An aspartate at the head of a helix, just past a short loop, is the landmark of this site on a DUF2267 domain-containing protein from Actinomycetes.

The target sequence, possibly one domain of the protein: MNEIVELIRRRACLAESRDAERAAHAVLRTLSERISPEAAASLAVQLPAGLADDLRPGGGRGERFELEDFVGRIAHRADLTDPEAVHRAGVVLAVLGRETVQVADEVWDVLPEPLRHLVAARAA

The starting binder, an antibody Fv: VH: QVQLVQSGAEVKKPGASVKVSCKASGYNFLDDAISWVRQAPGQGLEWMGWIMPVVGMTSYNQKLQGRVTMTTDTSTSTAYMELRSLRSDDTAVYYCARLPISPFDLLDYWGQGTLVTVSS VL: DIVMTQSPDSLAVSLGERATINCKSSQSLAFRGKKKNRLTWYQQKPGQPPKLLIYWASKRYSGVPDRFSGSGSGTDFTLTISSLQAEDVAVYYCQSFHGKFITFGQGTKLEIK

Predicted complex (target, then binder):
Amino acid sequence: MNEIVELIRRRACLAESRDAERAAHAVLRTLSERISPEAAASLAVQLPAGLADDLRPGGGRGERFELEDFVGRIAHRADLTDPEAVHRAGVVLAVLGRETVQVADEVWDVLPEPLRHLVAARAA
Amino acid sequence: QVQLVQSGAEVKKPGASVKVSCKASGYNFLDDAISWVRQAPGQGLEWMGWIMPVVGMTSYNQKLQGRVTMTTDTSTSTAYMELRSLRSDDTAVYYCARLPISPFDLLDYWGQGTLVTVSS
Amino acid sequence: DIVMTQSPDSLAVSLGERATINCKSSQSLAFRGKKKNRLTWYQQKPGQPPKLLIYWASKRYSGVPDRFSGSGSGTDFTLTISSLQAEDVAVYYCQSFHGKFITFGQGTKLEIK
């Protein structure tokens, strides 16, 4: 059983583990498009194999996402509305920040500013 | 219980602006979105847009884009809808309604409505 | 973007009889890879805000009487009132949520014959 997926499920108040898994995959795949290969590798070694595979290096160099772009990619990948994607991503990112030893500065650097505030509030 | 209480009726002249408020209570204002819907006399419902207070994200009816701005004040749990460059066909009852994030499909609690009359 | 069309525009039904209201969307309302359809029904009585009846095409909202039911999938949806009561006189609206936009149907006025 994936402990990260179960934490996401509980904190997002989801009935099904598959919905938490889908959200986790969507967030990680989206991050991989902009974080460096080094940041992706650092995060991947701390994740279960099923989630670690999402962190294939993209072409990005740490460019920050615009809010609507980040949210839209996650919503598409997870089959969610944009607002659902905001809250789901907030939970996923907060869980990742608590359950990994270090979250690379590049991961936080690519997040849209309003989402950084949401993630910080949920981590508390 | 969830309540949405709107500001009172307004009479405006063409070309003016109106700003309607919607004070929310009975739930965590940051957890859900607020949608605005208007209804001209004898007409159907027209969706105007929604706003997520938590991140300030909005979506507007493209027909109204350029004339409508939705904002929130999280310290007072209040949503605002401002409609600019008013015309007589903007005369309507304006509703705010809660748009829960899960499921993000429906408007479960509605304000009492605010009549805005635009006449010369 | 999406067009929601209700039929009929109005209808009159005798007390205790079945009322049927149709809603058609210009695009599928199904979620990707799921059977859930993003179609909602509202009831609006004169001088009142709308009230939520049915969501996800067929799920009754809390407190809605069993005589109200919804069906349909994809682009074609139906609201049925199995035994019309006097208090069911209202205008009924379908609503879609597609992408980040909400669209209402034009409404169907239901009267007692």

Every structure and every effect on binding here comes from computation, not measurement. Numbering runs sequentially along each chain. Each step edits the parent, the best design so far, and is judged against it.

## Step 1: heavy-chain D31P

Heavy-chain D31 sits in CDR-H1, and its contacts are unknown because the starting design has no reliable placement on the target. Is D31P predicted to weaken or strengthen binding?

It weakens predicted binding and is dropped. The variant cannot be placed reliably either, so no contact explains the result.

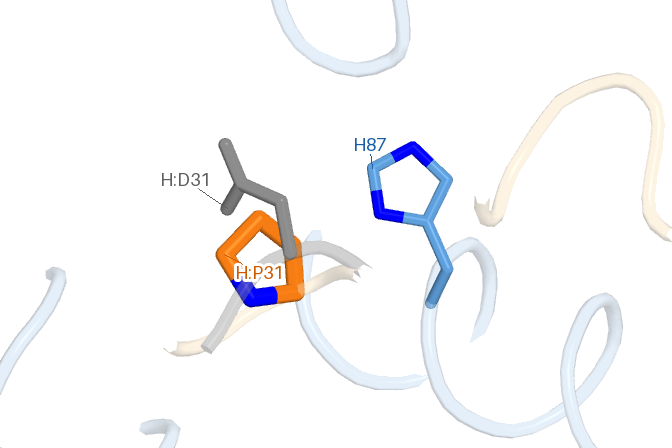
Heavy-chain D31P near target H87, with the old side chain gray, the new one orange and the target blue. In every panel, a dashed line is a polar contact in that particular model; some don't hold up in repeat predictions, and the text doesn't count them.

## Step 2: heavy-chain V55T

Heavy-chain V55, in CDR-H2, also has no assignable partners. Is V55T, which trades a methyl group for a hydroxyl, expected to keep, gain or lose binding?

It is likely to lose binding, and the parent stays. The pose remains too uncertain to show whether the added polarity is responsible.

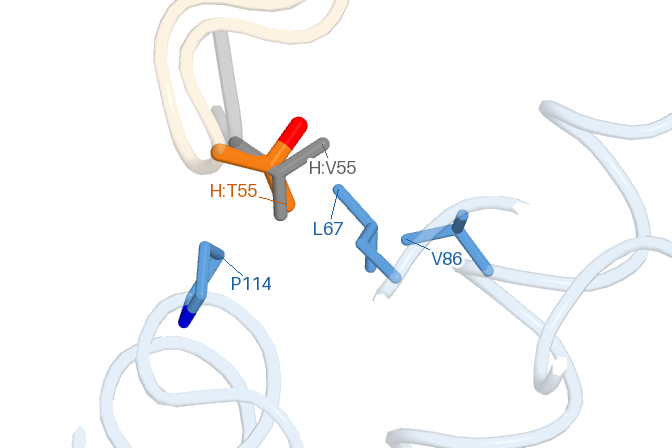
Heavy-chain V55T with target L67, V86 and P114.

## Step 3: heavy-chain M52A

Heavy-chain M52 is another CDR-H2 residue with unresolved contacts. Would you expect M52A, which leaves only a methyl group, to loosen the binder's hold?

Yes, the modelled hold loosens, so methionine stays. No dependable pose emerges to suggest why.

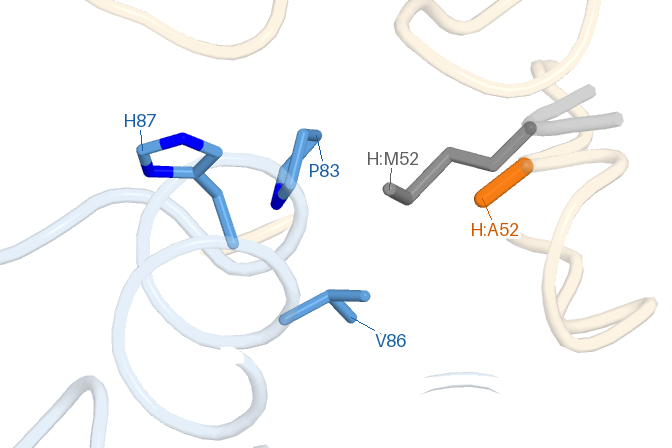
Heavy-chain M52A with target P83, V86 and H87.

## Step 4: heavy-chain M52L

Heavy-chain M52L keeps that position hydrophobic but introduces a branch. Is it affinity-enhancing, affinity-reducing or affinity-neutral?

It is predicted to be affinity-reducing and is discarded. With the placement still unsettled, the cause is unclear.

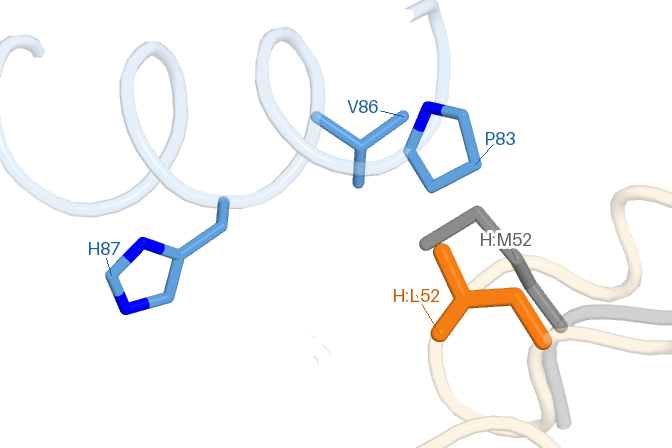
Heavy-chain M52L with target P83, V86 and H87.

## Step 5: light-chain G33S

Light-chain G33 lies in CDR-L1, with no known contacts. Does G33S weaken or strengthen binding?

It greatly strengthens predicted binding, and this variant becomes the parent. The binder now has a well-defined pose, yet S33 makes no lasting contact with the target. Serine is less flexible than glycine and may steady the loop, though the contacts alone do not explain the gain.

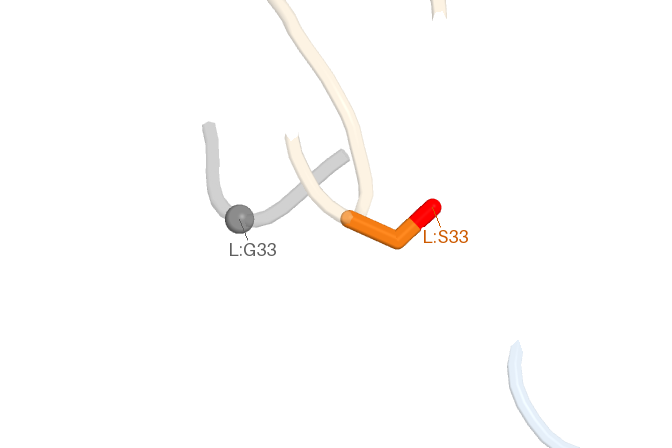
Light-chain G33S, with the old binder laid onto the new pose and no target residue close enough to draw.

## Step 6: heavy-chain M57F

Heavy-chain M57, in CDR-H2, rests against target L67, E68, V71, D82 and V86. Should the M57F variant keep, gain or lose binding?

It is expected to lose a great deal, and the parent stands. The binder can no longer be placed with confidence. A rigid ring probably cannot follow a surface that flexible methionine fits.

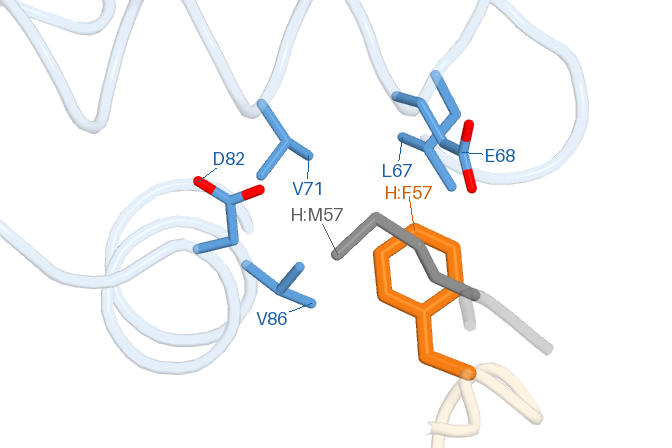
Heavy-chain M57F with target L67, E68, V71, D82 and V86.

## Step 7: heavy-chain V55A

In this parent, heavy-chain V55 nestles among target L67, V86, P114 and L118. Would you expect V55A to loosen the hold?

Yes, the predicted hold loosens sharply, and valine stays. The pose becomes uncertain, plausibly because alanine is too small to cover this hydrophobic patch.

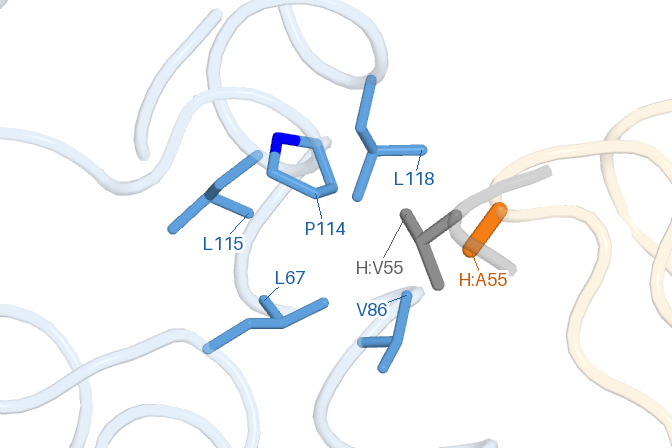
Heavy-chain V55A with target L67, V86, P114, L115 and L118.

## Step 8: heavy-chain V55L

Heavy-chain V55L offers the same patch a larger side chain. Does it count as enhancing, reducing or neutral for affinity?

It reduces computed affinity and is not kept. Leucine still meets target L67, V86 and P114, but misses L118, and the pose shifts. Heavy-chain M57 gains target P83 but loses L67. Heavy-chain S102 hydrogen-bonds to target R88 and heavy-chain F104 reaches target T81, while heavy-chain W50 and M52 leave target D82 and V86, respectively. The extra bulk seems to push CDR-H2 out of its seat.

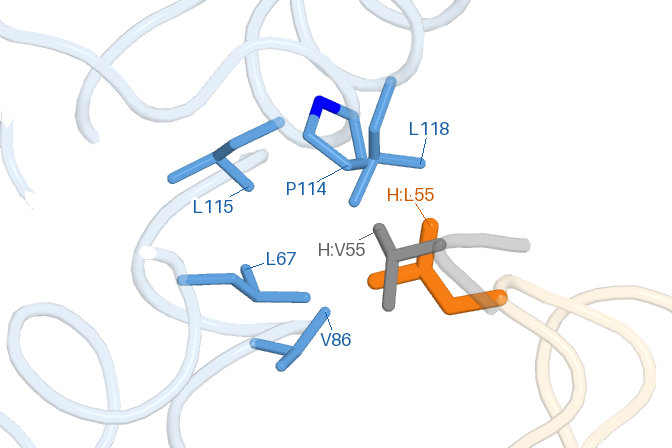
Heavy-chain V55L with target L67, V86, P114, L115 and L118.

## Step 9: heavy-chain M52L

With light-chain G33S in place, heavy-chain M52 lies against target P83 and V86. Does M52L weaken or strengthen binding in this setting?

It greatly weakens predicted binding and is dropped again. No trustworthy pose remains. Leucine's shorter, branched shape may fit poorly here despite its hydrophobicity.

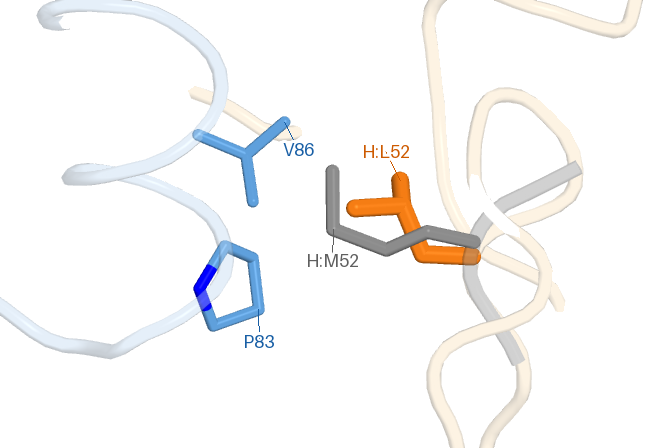
Heavy-chain M52L with target P83 and V86.

## Step 10: heavy-chain M52W

Heavy-chain M52W puts a large aromatic group where methionine meets target P83 and V86. Is this variant likely to keep, gain or lose binding?

It is predicted to lose binding heavily, so the parent stays. The placement is again uncertain, perhaps because tryptophan crowds the helix. Together with alanine and leucine, it suggests that this position needs methionine's slender reach.

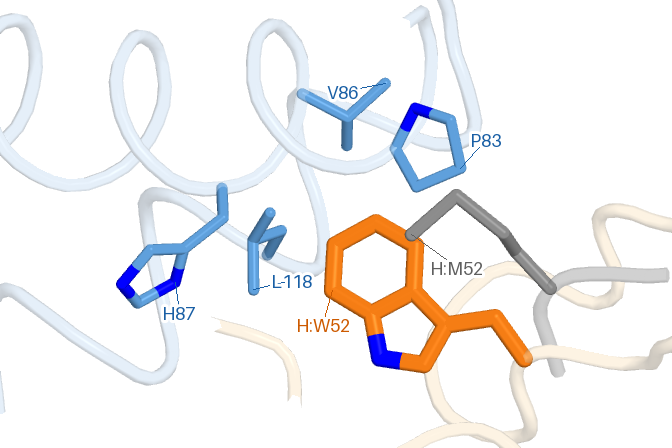
Heavy-chain M52W with target P83, V86, H87 and L118.

## Step 11: heavy-chain P103S

Heavy-chain P103, in CDR-H3, has no consistent contact with the target. Would you expect P103S to loosen the hold?

No, it tightens the modelled hold and is carried forward. Serine only grazes target E84, which hardly accounts for the gain. Removing proline's backbone constraint may let the loop settle more comfortably.

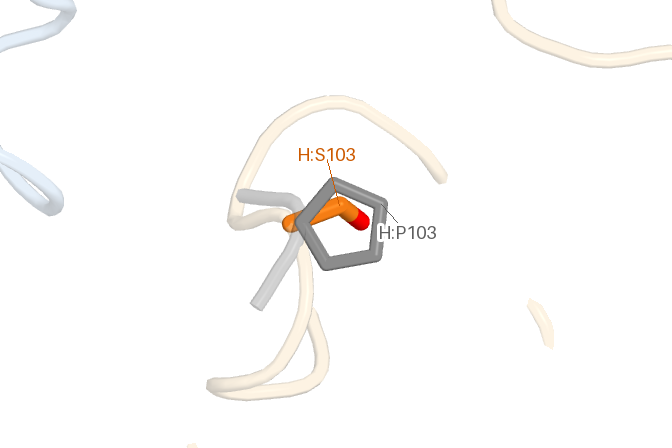
Heavy-chain P103S, with no target residue close enough to draw.

## Step 12: light-chain G99R

Light-chain G99, in CDR-L3, shares a main-chain hydrogen bond with the backbone of target D82. Would you class G99R as affinity-enhancing, affinity-reducing or affinity-neutral?

It is predicted to be affinity-enhancing and joins the parent. Arginine keeps the hydrogen bond, adds a salt bridge to D82 and leans on target A75. These additions probably outweigh a new close approach between the positive charges of light-chain R32 and target R22.

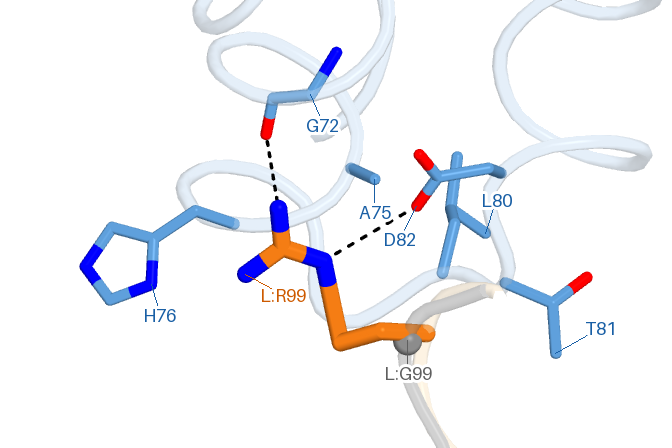
Light-chain G99R with target G72, A75, H76, L80, T81 and D82.

## Step 13: light-chain R38W

Light-chain R38, in CDR-L1, hydrogen-bonds to the backbone of target D79, lies against target T81 and forms a salt bridge with target E84. Does R38W weaken or strengthen binding?

It weakens predicted binding, and arginine stays. Tryptophan touches D79 and T81 but makes neither polar interaction. Light-chain K36 takes up a salt bridge with target E84, light-chain F31 meets target D79, and light-chain R32 hydrogen-bonds to the backbone of target H76, while heavy-chain W50 loses target D82. The new contacts apparently cannot replace arginine's.

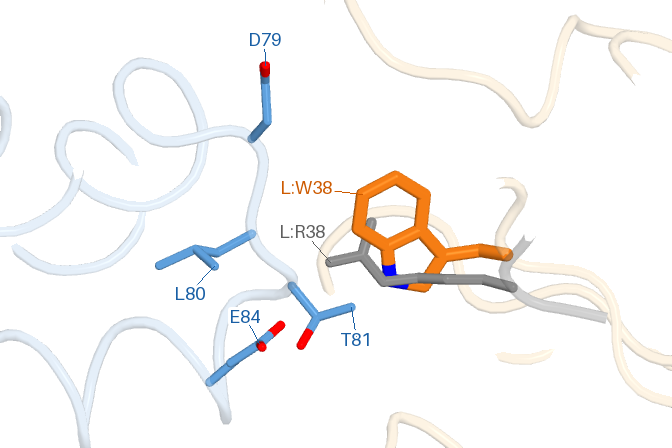
Light-chain R38W with target D79, L80, T81 and E84.

## Step 14: light-chain R99I

Light-chain R99 touches target A75 and engages target D82 through both backbone and charge. Is R99I expected to keep, gain or lose binding?

It is likely to lose binding and is set aside. Isoleucine retains only the backbone hydrogen bond. Light-chain F31 reaches target D79 and light-chain K36 pairs with target E84, but seemingly without making up for the lost salt bridge and A75 contact, which glycine also lacks.

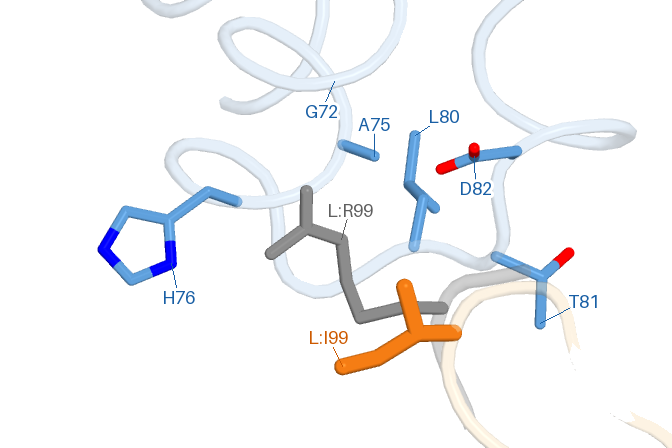
Light-chain R99I with target G72, A75, H76, L80, T81 and D82.

## Step 15: light-chain R38L

Light-chain R38L puts a shorter, nonpolar side chain where arginine engages target D79, T81 and E84. Would you expect it to loosen the hold?

Yes, the computed hold loosens, and the parent stands. Leucine merely brushes T81. Light-chain F31 gains contact with target D79, while light-chain K35 comes near the similarly charged target R18. As with tryptophan, losing the hydrogen bond and salt bridge is the likely cost.

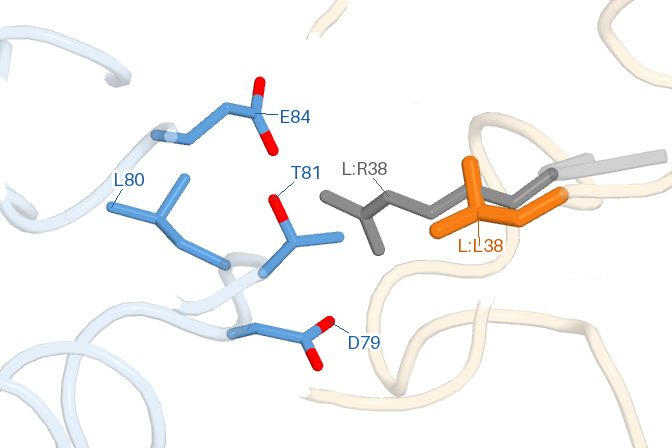
Light-chain R38L with target D79, L80, T81 and E84.

## What does this target want from a binder?

The best design carries light-chain G33S+G99R and heavy-chain P103S. It is predicted to bind far better than the start, with a confidently modelled interface.

Its sequence: VH: QVQLVQSGAEVKKPGASVKVSCKASGYNFLDDAISWVRQAPGQGLEWMGWIMPVVGMTSYNQKLQGRVTMTTDTSTSTAYMELRSLRSDDTAVYYCARLPISSFDLLDYWGQGTLVTVSS VL: DIVMTQSPDSLAVSLGERATINCKSSQSLAFRSKKKNRLTWYQQKPGQPPKLLIYWASKRYSGVPDRFSGSGSGTDFTLTISSLQAEDVAVYYCQSFHRKFITFGQGTKLEIK

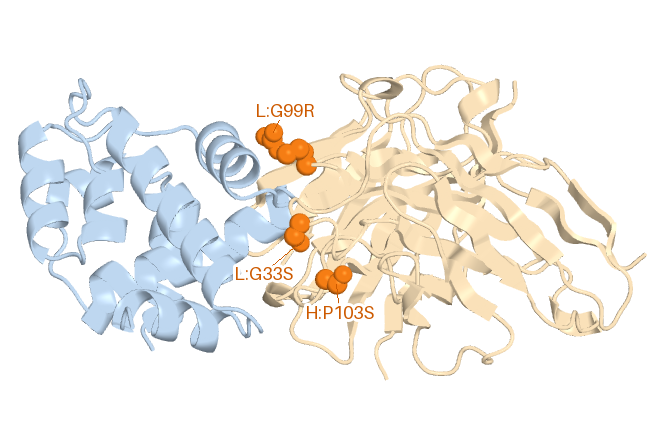
The final complex, with the target pale blue, the binder pale orange and the side chains that differ from the start as orange spheres.

The predictions favor closely fitted hydrophobic side chains in CDR-H2: valine at heavy-chain 55 for target L67, V86, P114 and L118, and flexible methionines at heavy-chain 52 and 57 around target V86. Heavy-chain W50, V54, I101 and F104 and light-chain R32, F97 and K100 complete the modelled interface, though no step tests them.

Along the target's acidic stretch, they favor arginine at light-chain 38 for target D79 and E84, and at light-chain 99 for target D82. Serine is preferred to the original residues at light-chain 33 and heavy-chain 103, possibly through loop shape.

They argue against shrinking, enlarging or adding polarity to heavy-chain V55, against branched or aromatic substitutes for the methionines where tried, and against exchanging either salt-bridging arginine for a hydrophobic residue.